# Side-chain changes in a minibinder against a CdiI immunity protein

A loop histidine, with acidic residues beside it and helices on either side, marks this site on a CdiI immunity protein domain-containing protein from Mycobacteriaceae. A 76-residue minibinder faces the site, mainly with its second helix. All structures and effects on binding are computational predictions, not measurements.

Target sequence: MTRADDFDNTSWKLRQFFGAYFHEDWSLDANDTEEVVEQYLAENRVSPEQAAKLAARIDQIIATHPESELKRVLFDTWGSYYAATAPETYATWLAEIAARFRQVT

Starting binder: ESEEERRRRIKREIEQLRSLMDYFEQIIDDTREYFRKYGGRNGRDYRRYVRVLRFYLRIYYEIEGLLLEALAELAD

Modelled complex:
């Protein structure tokens, strides 16, 4: 497996996070993003190293798409059903998740 | 293992992974349909549904990752 494959593996882990934890019915079992993120970290025993890679990948999503595209990108590419409502933006929602991943010890 | 043997092995793995994805996709679809039709009279039902759905989705995406790795390996 090459260096490009390692980057691709992080992307597939992030796709698993969004697709499985923010699936169509995610809000039936969780009240907010913080709850979902804590469930993910605990159930997958995410290491600090993996969490930092996931956070960096989220930063790339924010950096490569304007806010007007993020809902579609998150749904089509990442499988997320999360709906940000004002004053929250998709960018601030993503930044919040990345910040929490960087706090994994 | 010869290069020809390696490619046949990877192709068999790809076929198996595609079959597994189809299998779990059907389970996921059936789970959603069952809940829409019969679910949701008490809190235990929807919480169980969400946890079961999450479990199968995690597996589905894991298999997808393995499939993409195998496809990349075959392209070498």
């Amino acid at each position: 497996m090459t260096r490009a494959d390692d980057f691709d593996n992080t992307s597939w882990k992030l796709r698993q996070f969004f697709g499985a934890y923010f699936h169509e019915d995610w809000s039936l079992d969780a009240n907010d993003t913080e709850e979902v993120v804590e469930q993910y970290l605990a159930e997958n025993r995410v290491s600090p190293e993996q969490a930092a890679k996931l956070a960096a990948r989220i930063d790339q999503i924010i950096a490569t798409h304007p806010e007007s595209e993020l809902k579609r990108v998150l749904f089509d590419t990442w499988g997320s059903y999360y709906a940000a409502t004002a004053p929250e933006t998709y960018a601030t929602w993503l930044a919040e998740i990345a910040a929490r991943f960087r706090q994994v010890t | 293992e010869s290069e020809e043997e390696r490619r046949r092995r990877i192709k068999r793995e790809i076929e198996q992974l595609r079959s597994l994805m189809d299998y779990f996709e059907q389970i996921i679809d059936d789970t959603r349909e069952y809940f829409r039709k019969y679910g949701g009279r008490n809190g235990r039902d929807y919480r169980r549904y969400v946890r079961v759905l999450r479990f199968y989705l995690r597996i589905y995406y894991e298999i997808e990752g393995l499939l993409l790795e195998a496809l990349a390996e075959l392209a070498d």

Each design makes one change to the best design so far.

## Design 1: Glu64 to His

According to the prediction, the Glu64 to His variant binds worse than the starting design. In the binder's second helix, Glu64 lies against target Arg15 and forms a salt bridge with it. The variant cannot be placed reliably, but a shorter, mostly neutral histidine is probably a poor partner for arginine. Glu64 stays.

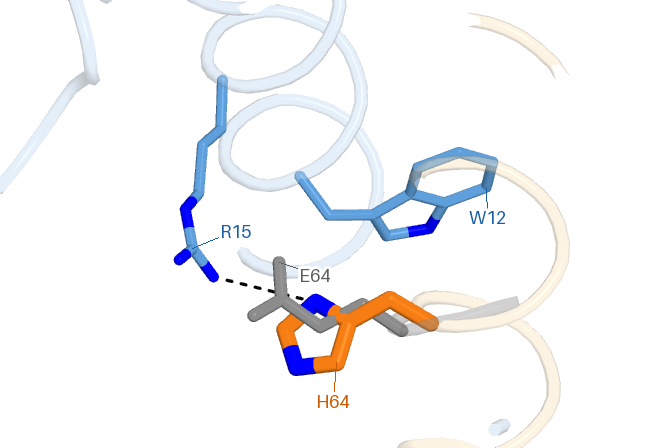
Glu64 to His, with the old side chain in gray, the new one in orange, and target Trp12 and Arg15 in blue. Throughout, dashed lines are the polar contacts of just the one model drawn; the description keeps to bonds found in a majority of the models.

## Design 2: Arg54 to Lys

Changing Arg54 to Lys in the second helix leaves predicted binding as is. Lysine, also long and positive, preserves the packing against target Tyr21, the hydrogen bond to Gln39 and the salt bridge with Glu43. The change is not kept.

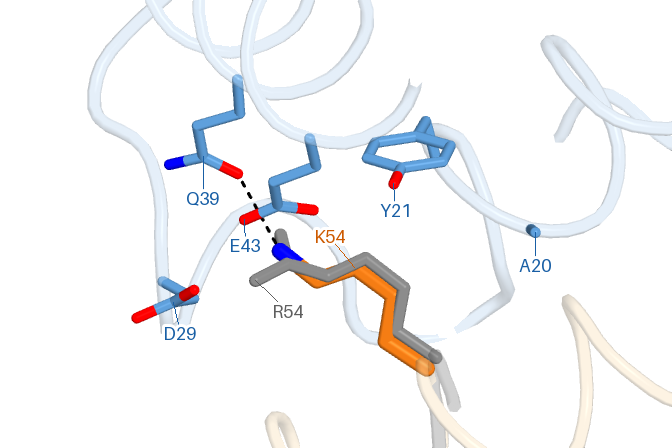
Arg54 to Lys, with target Tyr21, Gln39 and Glu43.

## Design 3: Glu69 to Gln

Glu69 to Gln, placed late in the second helix, leaves modelled binding where it was. Glutamate only grazes target Asn9 and glutamine finds no lasting partner, so the charge appears to matter little here. Glu69 remains.

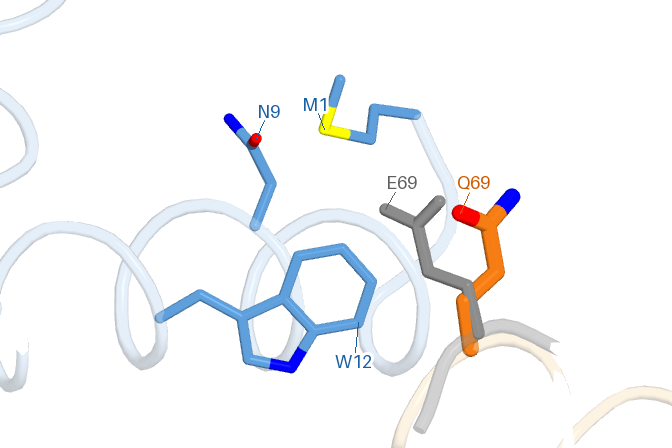
Glu69 to Gln, with target Met1, Asn9 and Trp12.

## Design 4: Glu62 to Tyr

In the computed complex, Glu62 to Tyr is an affinity-neutral change. This second-helix position trades a salt bridge with target Lys13 for a glancing contact with Gln16, suggesting that the bridge is dispensable. The change is set aside.

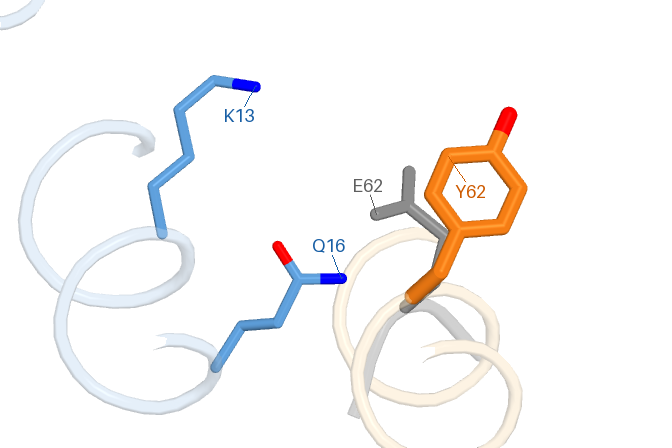
Glu62 to Tyr, with target Lys13 and Gln16.

## Design 5: Arg32 to Phe

In silico, Arg32 to Phe should lower affinity sharply. Arg32 reaches from the first helix to form a salt bridge with target Glu24, whereas the variant has no dependable binding position. The cause may be the lost charge, a bulky nonpolar ring beside an acidic loop, or both. Arg32 stays.

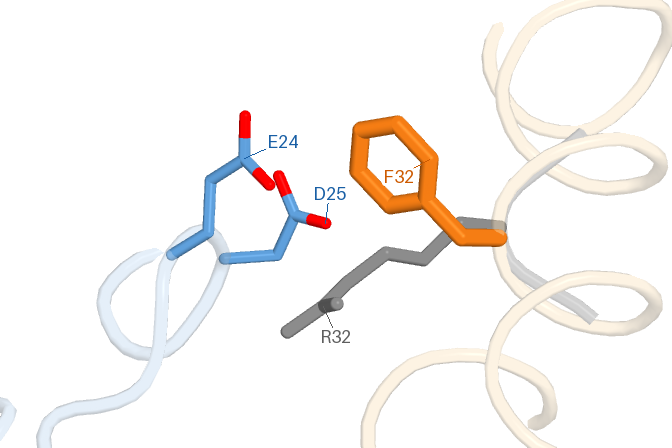
Arg32 to Phe, overlaid on the earlier design's pose, with target Glu24 and Asp25.

## Design 6: Leu53 to Gly

The Leu53 to Gly variant is predicted to bind far worse than the best design so far. Leu53 rests against the target's loop histidine, His23, and with glycine the binder's placement becomes uncertain. Removing the side chain probably uncovers the histidine ring and may also loosen the second helix. Leu53 is retained.

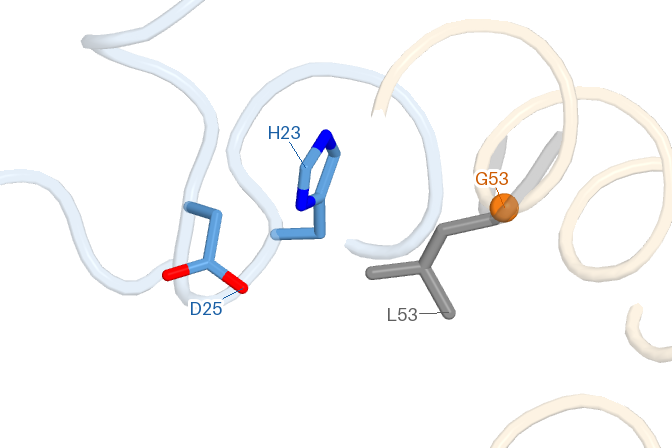
Leu53 to Gly, with target His23 and Asp25.

## Design 7: Arg58 to Val

Changing Arg58 to Val in the second helix leaves computed binding unaltered. Valine keeps the backbone hydrogen bond to target Gln16 but loses the packing against Tyr21 and the hydrogen bond to Asn44. A new salt bridge between binder Arg36 and target Glu24 may compensate. The change is not kept.

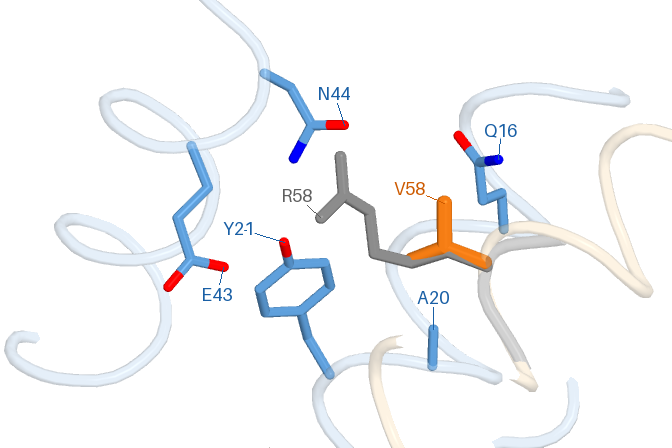
Arg58 to Val, with target Gln16, Tyr21 and Asn44.

## Design 8: Phe35 to Tyr

Phe35 to Tyr, placed in the first helix, does not shift predicted binding. Phenylalanine leans on target Leu28, while the more polar tyrosine holds no consistent contact, so this packing seems peripheral. The starting design remains the best so far.

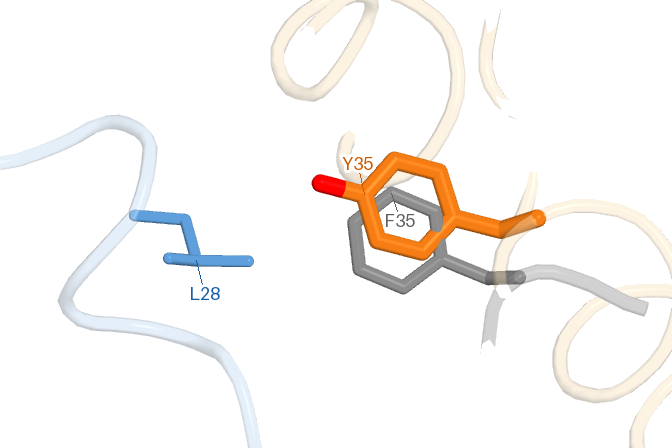
Phe35 to Tyr, with target Leu28.

## Design 9: Ala72 to Tyr

In the modelled complex, Ala72 to Tyr is an affinity-enhancing change. Near the end of the second helix, alanine has no stable partner, but tyrosine reaches target Arg3, Asp6 and Phe7. Binder Glu69 also meets Phe7, and binder Asp76 forms a salt bridge with Arg3. The large ring likely helps by extending the interface onto the target's N-terminal segment. Tyr72 is carried forward.

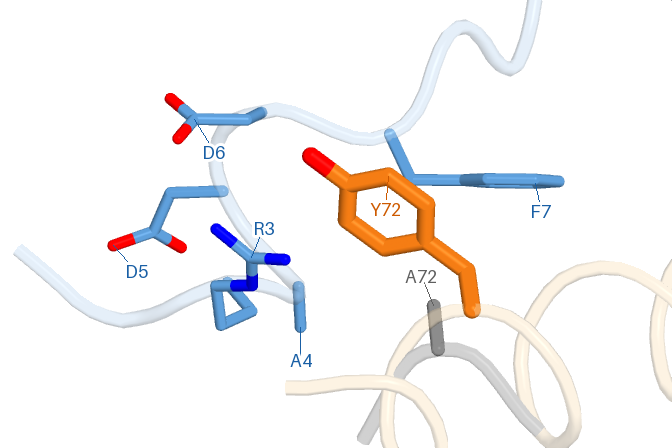
Ala72 to Tyr, with target Arg3, Asp6 and Phe7.

## Design 10: Leu68 to Ala

In silico, Leu68 to Ala should raise affinity greatly. One helical turn from binder Tyr72, leucine contacts target Phe7, whereas alanine contacts both Phe7 and Trp12. Binder Glu64 also gains packing against Trp12, and binder Glu62 a hydrogen bond to target Gln16, although a salt bridge from binder Arg58 to target Glu43 is lost. The smaller side chain plausibly lets the helix settle closer to the aromatic rings. Ala68 is carried forward.

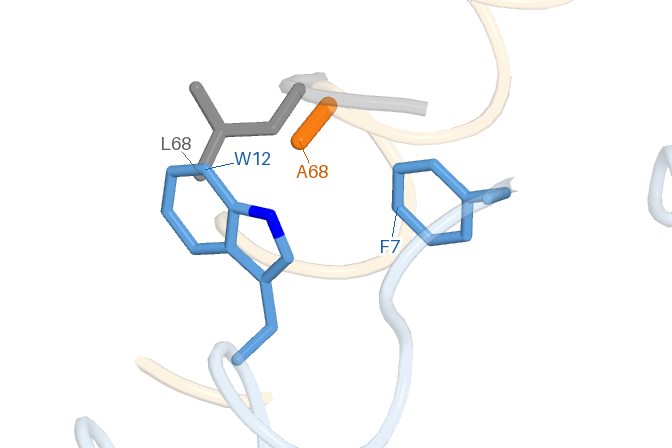
Leu68 to Ala, with target Phe7 and Trp12.

## Design 11: Val50 to Ala

According to the prediction, the Val50 to Ala variant binds better than the best design so far. Early in the second helix, valine sits against target Leu28 and Asp29. Alanine keeps the Leu28 contact and adds a backbone hydrogen bond to target His23, while binder Arg51 now meets Asp29. A closer approach to the loop may outweigh the contacts lost by binder Phe35, Arg47 and Tyr61 with target Leu28, Asp29 and Ala20, respectively. Ala50 is carried forward.

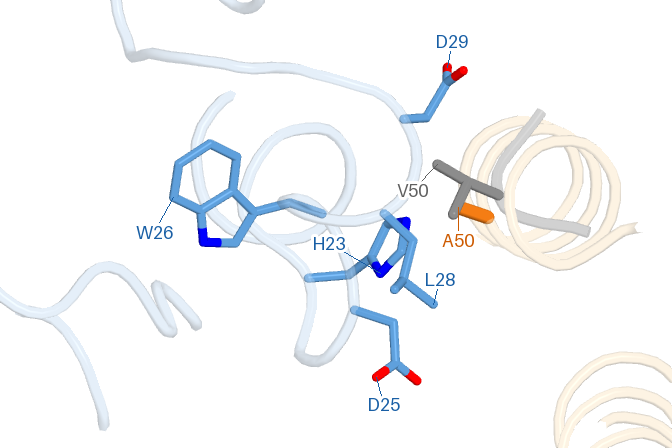
Val50 to Ala, with target His23, Leu28 and Asp29.

## Design 12: Arg6 to Pro

Changing Arg6 to Pro, early in the first helix, leaves predicted binding as is. Neither residue holds a target contact. At the far end of the chain, binder Glu69 and Glu73 pick up target Arg3, and binder Tyr72 meets target Ala4, without evident benefit. Arg6 stays.

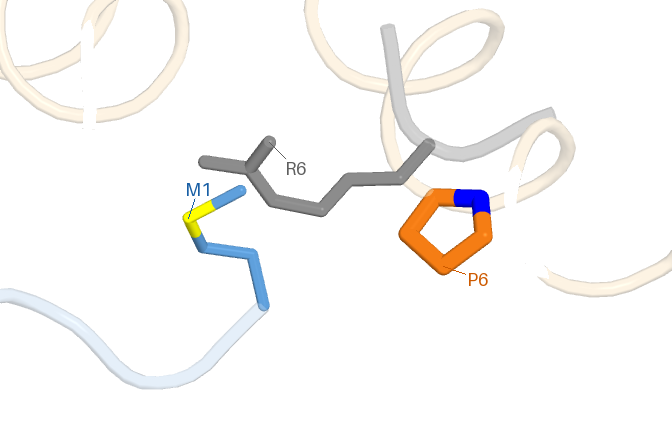
Arg6 to Pro, with target Met1.

## Design 13: Ala68 to Leu

Ala68 to Leu, when placed in the best design so far, shifts modelled binding unfavorably. The restored leucine contacts target Phe7 instead of Trp12, and binder Glu64 loses Trp12 too. A new salt bridge between binder Glu73 and target Arg3 does not make up the difference. This supports the inference that bulk here holds the helix away from Trp12. Ala68 is retained.

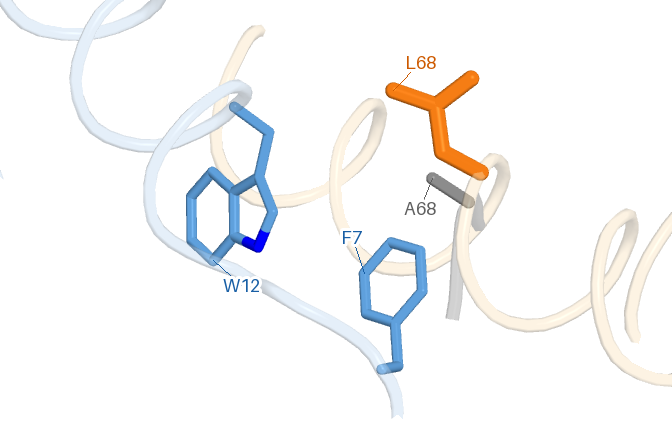
Ala68 to Leu, with target Phe7 and Trp12.

## Design 14: Gly65 to Leu

In the computed complex, Gly65 to Leu is an affinity-neutral change. From the second helix, glycine only brushes target Phe7 and Trp12, while leucine lies against Asn9, Trp12 and Lys13. The contacts do not explain why this added packing brings no gain. Gly65 remains.

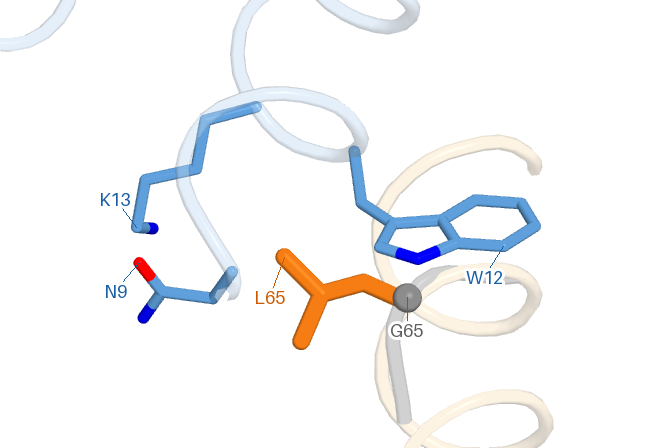
Gly65 to Leu, with target Asn9, Trp12 and Lys13.

## Design 15: Tyr49 to His

In silico, Tyr49 to His should not alter affinity. At this second-helix position, both polar rings touch target Asp25 and hydrogen-bond to it. That may be enough, even though binder positions 49 and 50 both lose contact with target Leu28. The change is not kept.

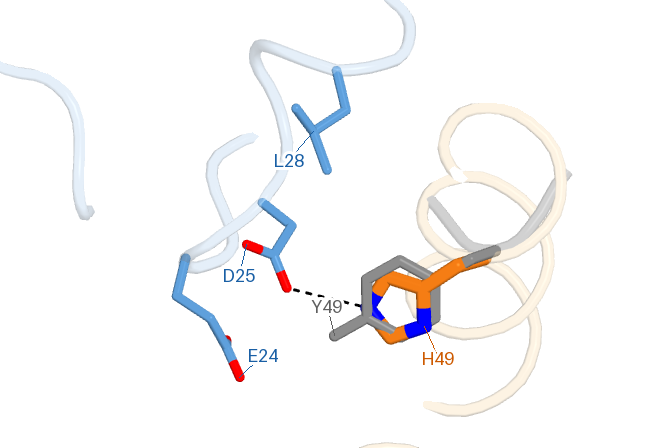
Tyr49 to His, with target Glu24, Asp25 and Leu28.

## Design 16: Leu53 to Ile

The Leu53 to Ile variant is predicted to bind about as well as the best design so far. Isoleucine still covers target His23, consistent with a need for nonpolar bulk that glycine cannot meet. Binder Arg32 loses its salt bridge with target Glu24, so that bridge alone may not explain design 5. Leu53 stays.

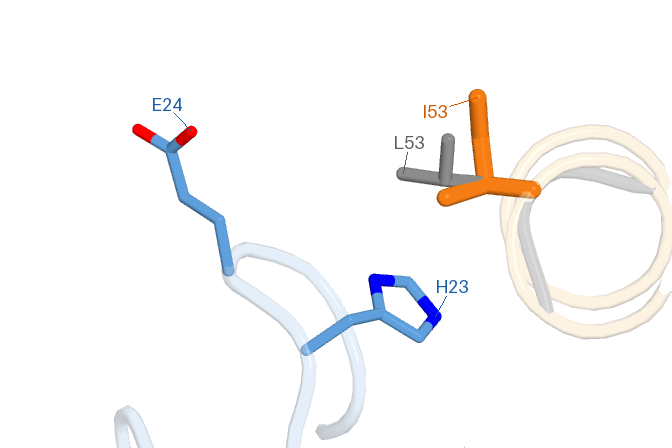
Leu53 to Ile, with target His23 and Glu24.

## Design 17: Tyr46 to Leu

Changing Tyr46 to Leu, near the start of the second helix, greatly weakens predicted binding. Tyrosine rests on target Leu28, whereas leucine makes no lasting contact and the binder sits differently on the target. The longer, flatter side chain may help fix the binder's orientation. The change is discarded.

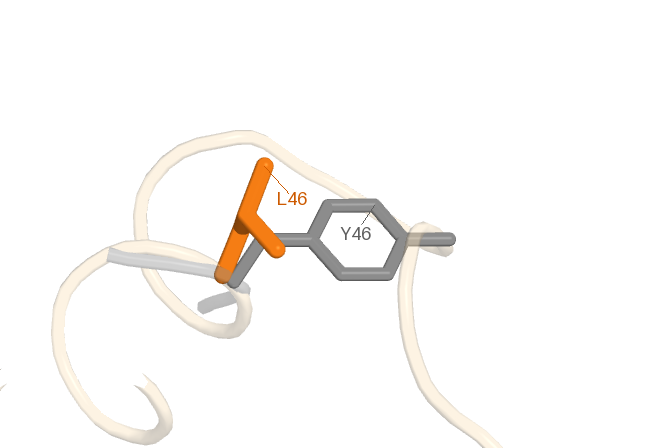
Tyr46 to Leu, with the earlier binder overlaid on the new pose and no target residue near enough to draw.

## The final design

The best design overall combines Ala72 to Tyr, Leu68 to Ala and Val50 to Ala. It is predicted to bind far better than the starting design, and its interface is modelled with confidence.

Final binder: ESEEERRRRIKREIEQLRSLMDYFEQIIDDTREYFRKYGGRNGRDYRRYARVLRFYLRIYYEIEGLLAEALYELAD

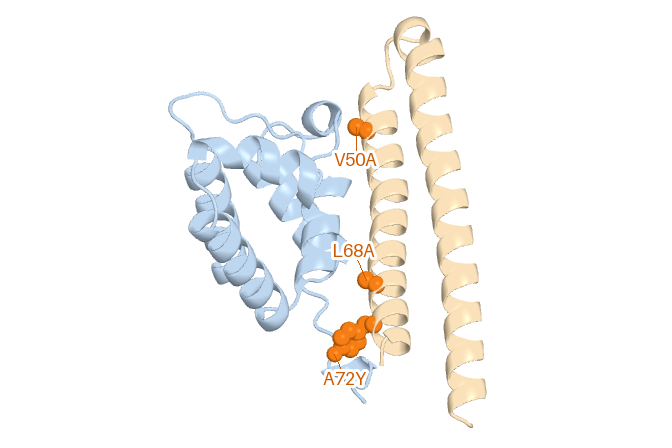
The final complex, with the target in pale blue, the binder in pale orange, and the side chains that differ from the start as orange spheres.

## What this target wants from a binder

The predictions favor a long helix with small side chains where it appears to run close to the target and large ones where it must reach. Alanine suits binder position 68, against target Trp12, and position 50, beside target His23 and Leu28. Tyrosine suits both ends, with position 46 on target Leu28 and position 72 on target Phe7. Position 53 needs a side chain such as leucine or isoleucine over target His23, while binder Leu57 and Tyr61, both untested, provide further packing.

Among polar contacts, the predictions favor keeping binder Glu64 opposite target Arg15 and binder Arg32 near target Glu24. Arginine or lysine serves at position 54, facing target Glu43, and tyrosine or histidine at position 49, facing target Asp25.

The changes to avoid, all expected to weaken binding, are phenylalanine at binder position 32, leucine at 46 or 68, glycine at 53 and histidine at 64. Extra contact alone, as with leucine at 65, does not ensure a predicted gain.